Interviewer: A tyrosine on a strand sits at the heart of this site, on a DUF2958 domain-containing protein from Bacillota. The binder is a helical miniprotein of 84 residues.

The target is: MKLLTKEIEEELLKYGIDGQRELVFHSKVIARYFNPYGVGTWLITGGKRLVDGDWLLFGYVSLIYNEWGYILLSELESLKLGNEIPIIERDRYLRENTTVHDECVRLGIREFEYE

The starting binder is: SIEEEFKKLAEKTLKDPKKIGVITDQKVKTMEKAIEVDPEGALENLLGSLAYALKMNPGSKKIRSYLEKYSKQYEKLKKKAAAQ

Predicted structure:
Amino acid sequence: MKLLTKEIEEELLKYGIDGQRELVFHSKVIARYFNPYGVGTWLITGGKRLVDGDWLLFGYVSLIYNEWGYILLSELESLKLGNEIPIIERDRYLRENTTVHDECVRLGIREFEYE
Amino acid sequence: SIEEEFKKLAEKTLKDPKKIGVITDQKVKTMEKAIEVDPEGALENLLGSLAYALKMNPGSKKIRSYLEKYSKQYEKLKKKAAAQ
């Protein structure tokens, strides 16, 4: 499945890596990536295209821990089941203008790790 | 609960010396690129992750070495920002 669409790319360019930083959990979710076979959700709020054509993404990441963090688009694309099947999917039903808070409530994700 | 089970898995993973070594190296690799783009935010994030990892594996020379390296880099960045 294609993780970076034209619409997502336009939003990443609009906000950049730090354009929503002060909004924290009120940040707009530009894209949600997730593992349908297990644990893993990435709520993307910003990004920047790198000189090598990859993308540095920033968002709220729920894996072993819940934390704000950085991930490369290529890292998400490289996760495969049995060497061949891409694991990570893009949420195609993301509500327009949903926030990180809204998605955390919907998904049962804690907004702070060990507050 | 499911959340408690995930927390236990996370702690187990971080206490495994082989797994924490690989995870730490991968995190640093990604964060070096992030530091080039967003140096203050990325360094702050990396230091927090390394501190937590060291808490879970206090004998790790690798994690301690990373902490020392990036703490110096962060302090240097903060001094430059204050000097402008």

How do they meet?

Designer: Every structure and outcome here comes from computational prediction, and none is measured. That tyrosine, the target's Tyr70, is surrounded by binder residues from helix 2, helix 3 and the loop between them. Helix 1 rests against the target's Val39, Ile64 and Tyr65.

Interviewer: Tell me plainly whether Lys62Glu helps or harms binding.

Designer: Neither, really, in the prediction. The pose shifts, but neither side chain at this helix 4 position keeps in contact with the target. The starting design stays.

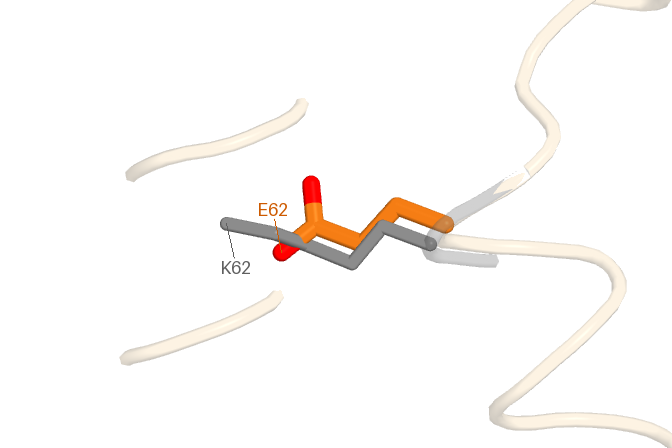
Lys62Glu, with the old side chain gray and the new one orange; target residues, blue in close-ups, are too distant to appear here. Throughout, dashed lines are the polar contacts of just the one model drawn; some don't hold up in repeat predictions, and the text doesn't count them.

Interviewer: Say whether Glu40Asp raises binding.

Designer: It does, as modelled. This helix 3 residue keeps its charge and gets shorter. It has no stable target contact before or after, so contacts don't explain the gain. Asp40 is carried forward.

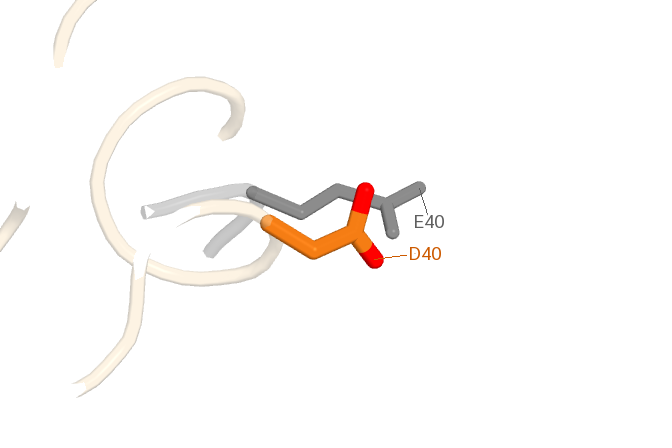
Glu40Asp, with no target residue near enough to draw.

Interviewer: Do Asn45Glu, Tyr52Phe, Gly59Asn and Ser71Ala together compromise recognition of the target?

Designer: Yes, predicted recognition is compromised. On helix 3, residue 45 moves its hydrogen bond from the backbone of the target's Trp68 to that of Tyr70, and residue 52 leaves the target's Tyr65 and Tyr114. Binder positions 59 and 71 stay off the interface. The pose shifts, and the binder's Ala42 loses its backbone hydrogen bond to the target's Tyr70. No single change can take the blame.

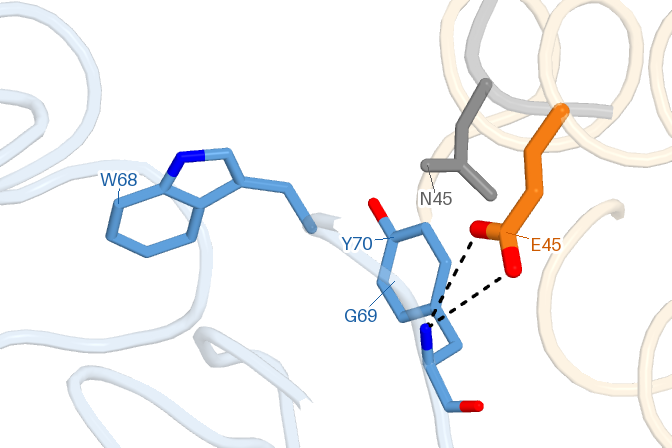
Asn45Glu beside the target's Trp68, Gly69 and Tyr70.

Interviewer: Is Gln26Tyr a downgrade from the best design so far?

Designer: Yes, a predicted downgrade. Both side chains on helix 2 only graze the target's Glu75. The binder settles differently, gaining a salt bridge from its Lys27 to the target's Glu67, while its Phe6 and Val37 come away from the target's Leu81 and Ile17, respectively. The lost packing may outweigh what is gained.

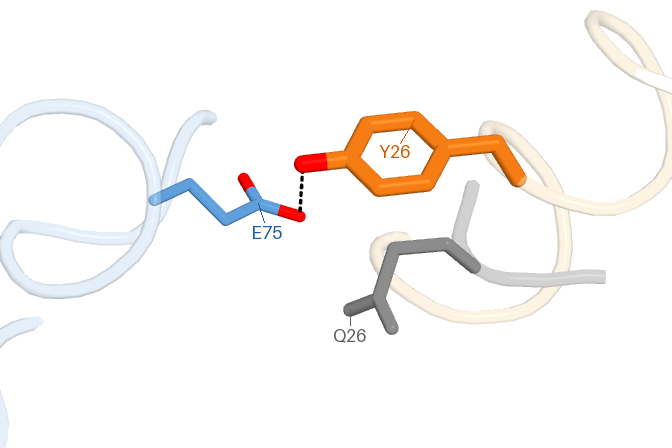
Gln26Tyr near the target's Glu75.

Interviewer: What does Val37Phe do to affinity?

Designer: It lowers predicted affinity sharply. Val37, at the end of helix 2, nestles against the target's Ile17, Lys48 and Leu56. With phenylalanine the binder has no reliable placement, so I can only infer that the ring is too large for that spot.

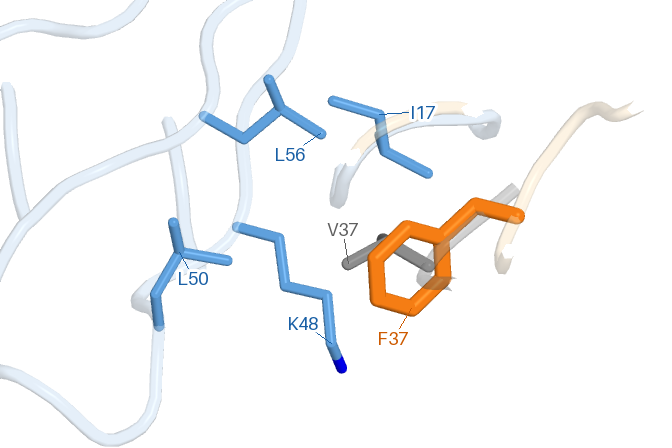
Val37Phe among the target's Ile17, Lys48, Leu50 and Leu56.

Interviewer: How does Asn45Gln change affinity?

Designer: It probably lowers it, and the computed drop is large. Glutamine still hydrogen-bonds to the backbone of the target's Trp68 and lies against Tyr70. However, the binder's Ala42 loses its backbone bond to that tyrosine, and its Asp38 leaves the target's Ile17. Keeping the same bond with a longer side chain may push the neighbours out of place.

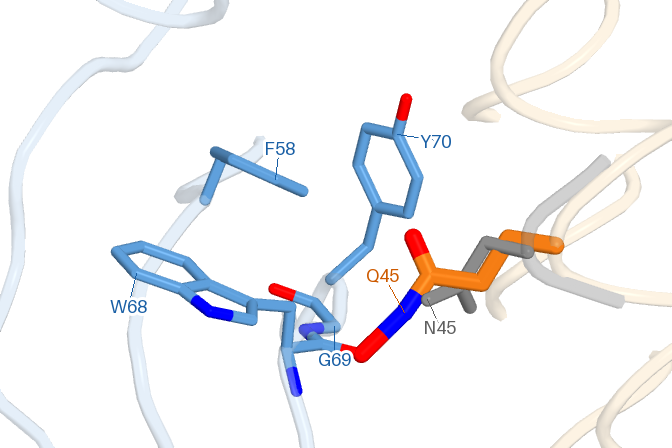
Asn45Gln with the target's Phe58, Trp68, Gly69 and Tyr70.

Interviewer: Does combining Thr30Met, Ala34Ile, Asp38Ile and Asn45Trp help or harm?

Designer: It harms predicted binding badly. Before, the binder's Thr30 hydrogen-bonds to the target's Glu75, and its Ala34, Asp38 and Asn45 all touch the target's Tyr70. The candidate has no trustworthy pose. Crowding by the bulkier side chains is plausible, but their effects can't be separated.

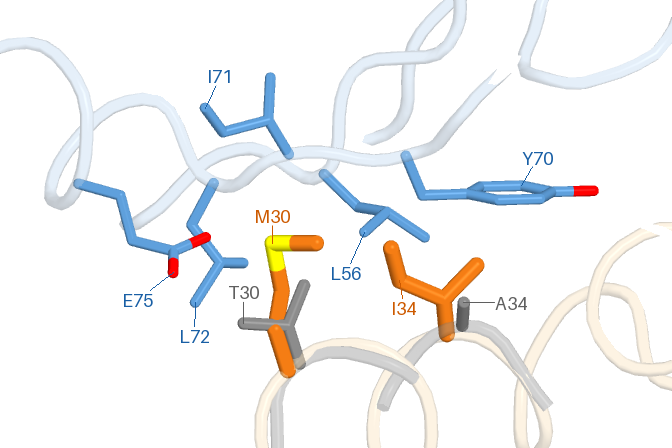
Thr30Met and Ala34Ile laid onto the earlier pose, with the target's Leu56, Tyr70, Ile71, Leu72 and Glu75.

Interviewer: Does Pro17Met raise binding?

Designer: It does, by a large predicted margin. Neither residue at this helix 1 position holds a target contact, but the pose shifts. The target's Tyr70 gains packing from the binder's Thr30 and a backbone hydrogen bond with its Gly41, while the binder's Lys33 loses a salt bridge to the target's Asp52. Proline constrains the backbone, so replacing it may let the helices settle better. Met17 joins Asp40 in the best design so far.

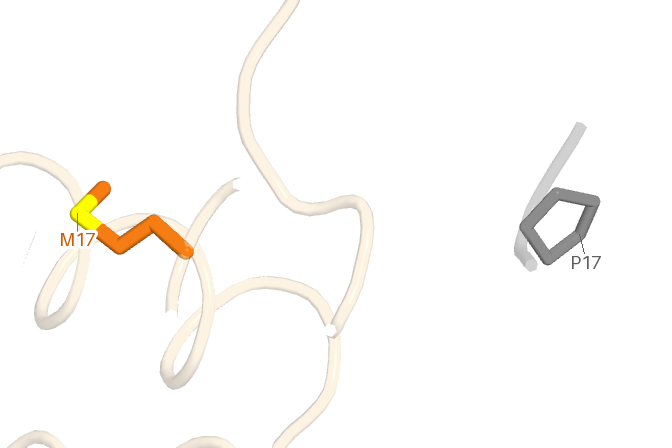
Pro17Met, with the old binder laid onto the new pose and no target residue close enough to draw.

Interviewer: Does Lys33Arg compromise recognition?

Designer: No, modelled recognition is unaffected. On helix 2, arginine keeps lysine's contact with the target's Leu50, reaches Leu72 and forms a salt bridge with Asp52. Such bridges compete with water, which may be why this one adds little. Lysine stays.

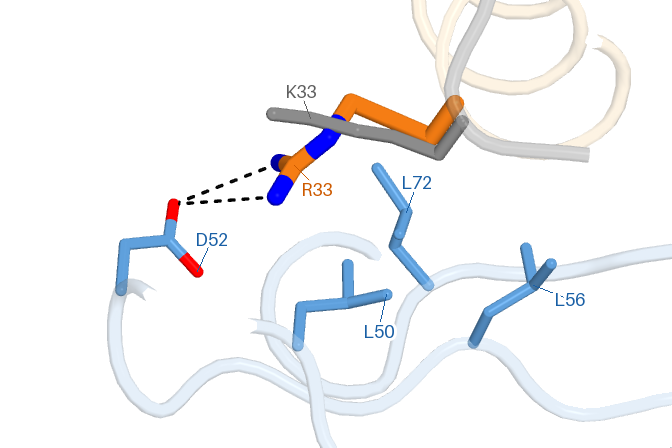
Lys33Arg with the target's Leu50, Asp52, Leu56 and Leu72.

Interviewer: Should Asp38Ala be considered a downgrade?

Designer: No, it is predicted to be a lateral move. This loop aspartate pairs with the target's Arg21 and hydrogen-bonds to Tyr70, but also sits near the target's negatively charged Asp18. Alanine keeps only the packing against the target's Ile17. Relief of that repulsion may offset the losses, as may new salt bridges from the binder's Asp40 and Glu44 to the same arginine. The change isn't kept.

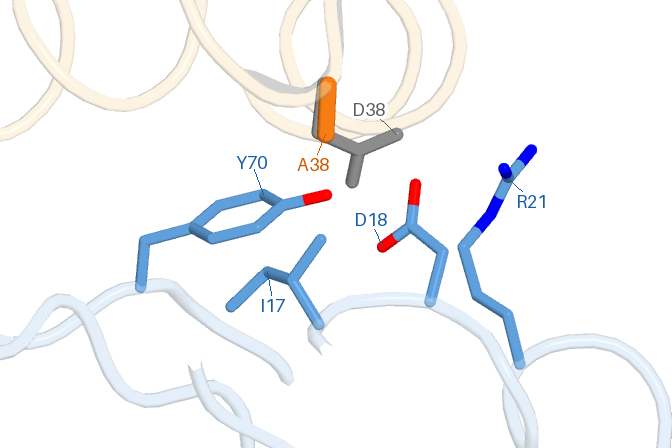
Asp38Ala with the target's Ile17, Asp18, Arg21 and Tyr70.

Interviewer: What does Tyr52Val do to affinity?

Designer: Nothing meaningful; computed affinity holds steady. Valine still leans on the target's Tyr65, so that contact doesn't seem to need an aromatic partner. The binder keeps Tyr52.

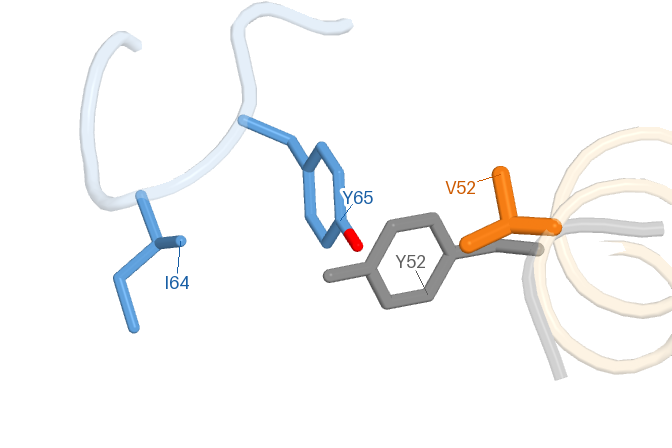
Tyr52Val beside the target's Ile64 and Tyr65.

Interviewer: And how does Tyr52Ser change it?

Designer: It probably leaves it unchanged, going by the prediction. Small, polar serine gives up the contact with the target's Tyr65 altogether, suggesting that this packing contributes little. Again the change isn't kept.

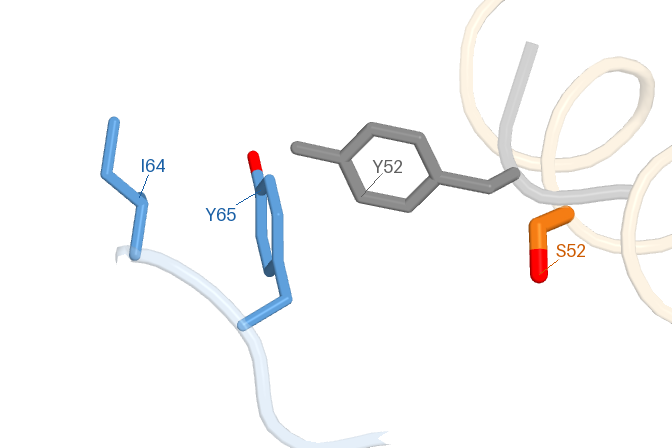
Tyr52Ser beside the target's Ile64 and Tyr65.

Interviewer: Tell me whether Gln26His, Ala34Lys, Asp38Ser and Tyr52Arg together help or harm.

Designer: They do great harm to predicted binding. The original residues touch the target's Glu75, Tyr70, Arg21 and Tyr65, among others, and the candidate finds no dependable pose. A long, charged lysine may fit poorly where alanine meets the target's Tyr70, though this candidate doesn't isolate that change.

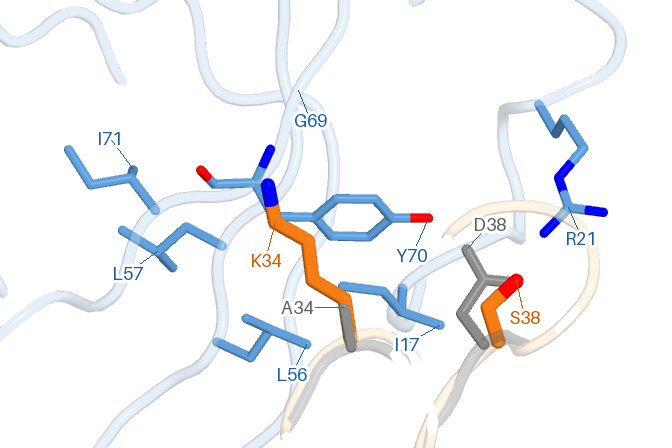
Ala34Lys and Asp38Ser laid onto the earlier pose, with target residues including Ile17, Arg21, Leu56 and Tyr70.

Interviewer: Say whether Thr30Met alone raises binding.

Designer: It doesn't; it lowers predicted binding. Methionine keeps threonine's packing against the target's Tyr70 and Ile71 and adds Leu72, but lacks the hydroxyl that bonds to the target's Glu75. The binder's Gln26 also leaves that glutamate, and its Val37 leaves the target's Leu56. Extra hydrophobic surface apparently doesn't repay those losses.

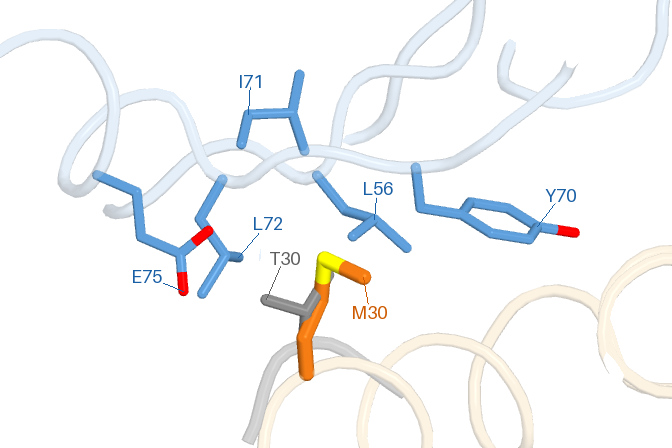
Thr30Met with the target's Leu56, Tyr70, Ile71, Leu72 and Glu75.

Interviewer: Do Thr30Asn, Met31Trp, Lys33Asn and Lys55Ser together compromise recognition?

Designer: Yes, severely, in the prediction. The original helix 2 residues cover the target's Tyr70, Ile71, Glu75 and Leu50, while the binder's Lys55 on helix 3 only brushes the target's Glu115. The candidate can't be placed with confidence. Reshaping the face of helix 2 may be responsible, but no one change is singled out.

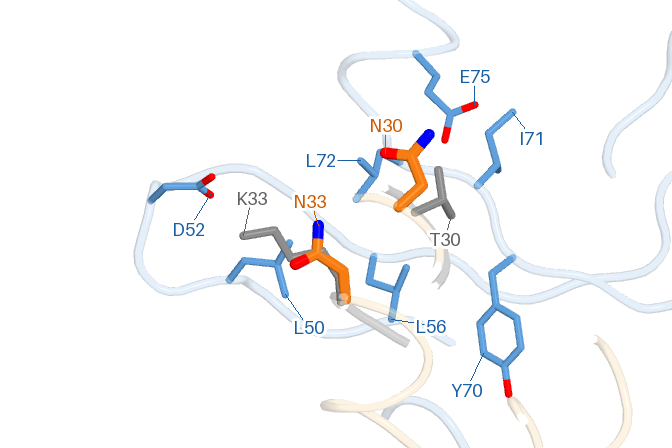
Thr30Asn and Lys33Asn laid onto the earlier pose, with target residues including Leu50, Asp52, Tyr70 and Glu75.

Interviewer: Is Asn45Tyr a downgrade from the best design so far?

Designer: No, essentially a lateral move, as modelled. Tyrosine trades the bond to the backbone of the target's Trp68 for one to Glu67, and lies along the target's Glu67, Gly69 and Tyr70. New contacts seem to balance the old, so size alone can't explain the glutamine result. Asparagine stays.

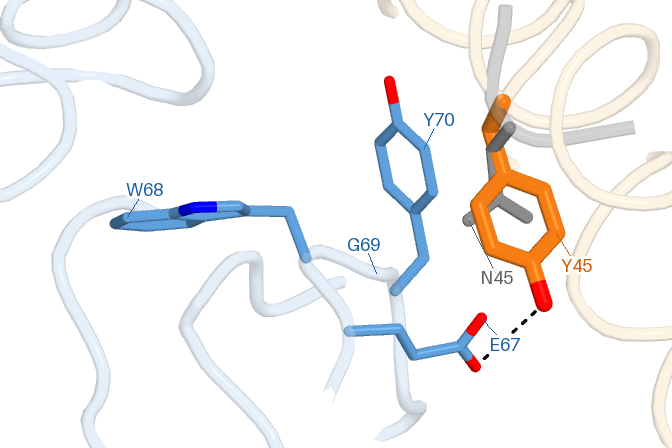
Asn45Tyr along the target's Glu67, Trp68, Gly69 and Tyr70.

Interviewer: What do Asp25Glu, Gly41Asn, Asn45Ile and Lys62Glu together do to affinity?

Designer: They raise predicted affinity. On helix 3, Gly41 offers only a backbone bond to the target's Tyr70, whereas asparagine hydrogen-bonds to that residue and also rests against the target's Arg21 and Phe58. The binder's Ile45 gives up a hydrogen bond but covers the target's Phe58, Trp68, Gly69 and Tyr70. Binder positions 25 and 62 make no lasting contact. Fuller packing over this aromatic patch is a likely reason, though the credit belongs to the set. All four are carried forward.

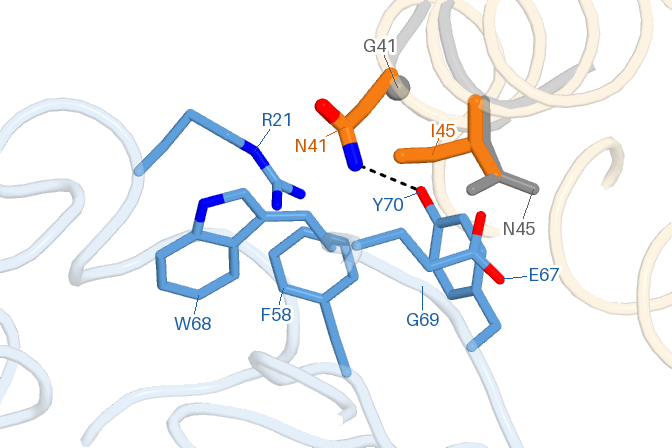
Asn45Ile and Gly41Asn with the target's Arg21, Phe58, Glu67, Trp68, Gly69 and Tyr70.

Interviewer: How does Ala34Asn change affinity?

Designer: It probably lowers it, with a steep predicted fall. Alanine on helix 2 sits directly against the target's Tyr70, and with asparagine no convincing pose emerges. There may be too little room for an amide, or no partner for its polar atoms.

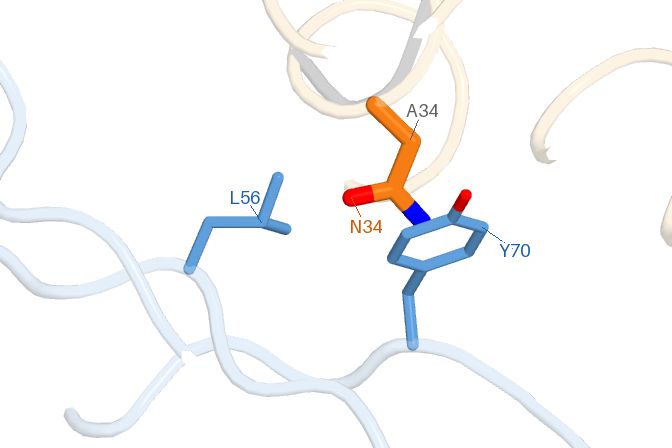
Ala34Asn laid onto the earlier pose, with the target's Leu56 and Tyr70.

Interviewer: Which design comes out best overall?

Designer: The one carrying Pro17Met, Asp25Glu, Glu40Asp, Gly41Asn, Asn45Ile and Lys62Glu. It is predicted to bind far better than the start, with a confidently modelled interface.

Its sequence is: SIEEEFKKLAEKTLKDMKKIGVITEQKVKTMEKAIEVDPDNALEILLGSLAYALKMNPGSKEIRSYLEKYSKQYEKLKKKAAAQ

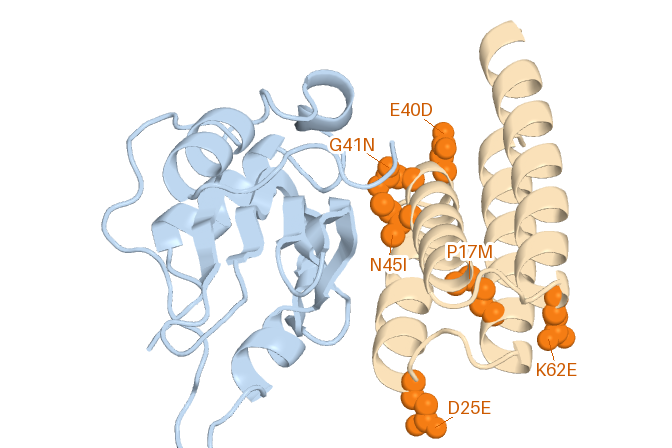
The whole final complex, with the target pale blue, the binder pale orange and the side chains that differ from the start as orange spheres.

Interviewer: So what does this target want from a binder?

Designer: The predictions favor a close fit around the target's Tyr70, supplied by binder positions 30, 31, 34, 38, 41, 42 and 45. On helix 2, they favor threonine at 30 to bond with the target's Glu75, tiny alanine at 34, and compact valine at 37 against the target's Ile17, Lys48 and Leu56. On helix 3, Asn41 and Ile45 are favored as part of a set, reaching the target's Phe58. Away from the interface, the binder does better with Met17 and Asp40.

Binder positions 33, 38 and 52 tolerate the single changes tried, and an extra salt bridge is no guarantee of a gain. The predictions argue against methionine at 30, tyrosine at 26 and, most strongly, glutamine at 45, a bulky ring at 37 or a larger polar side chain at 34.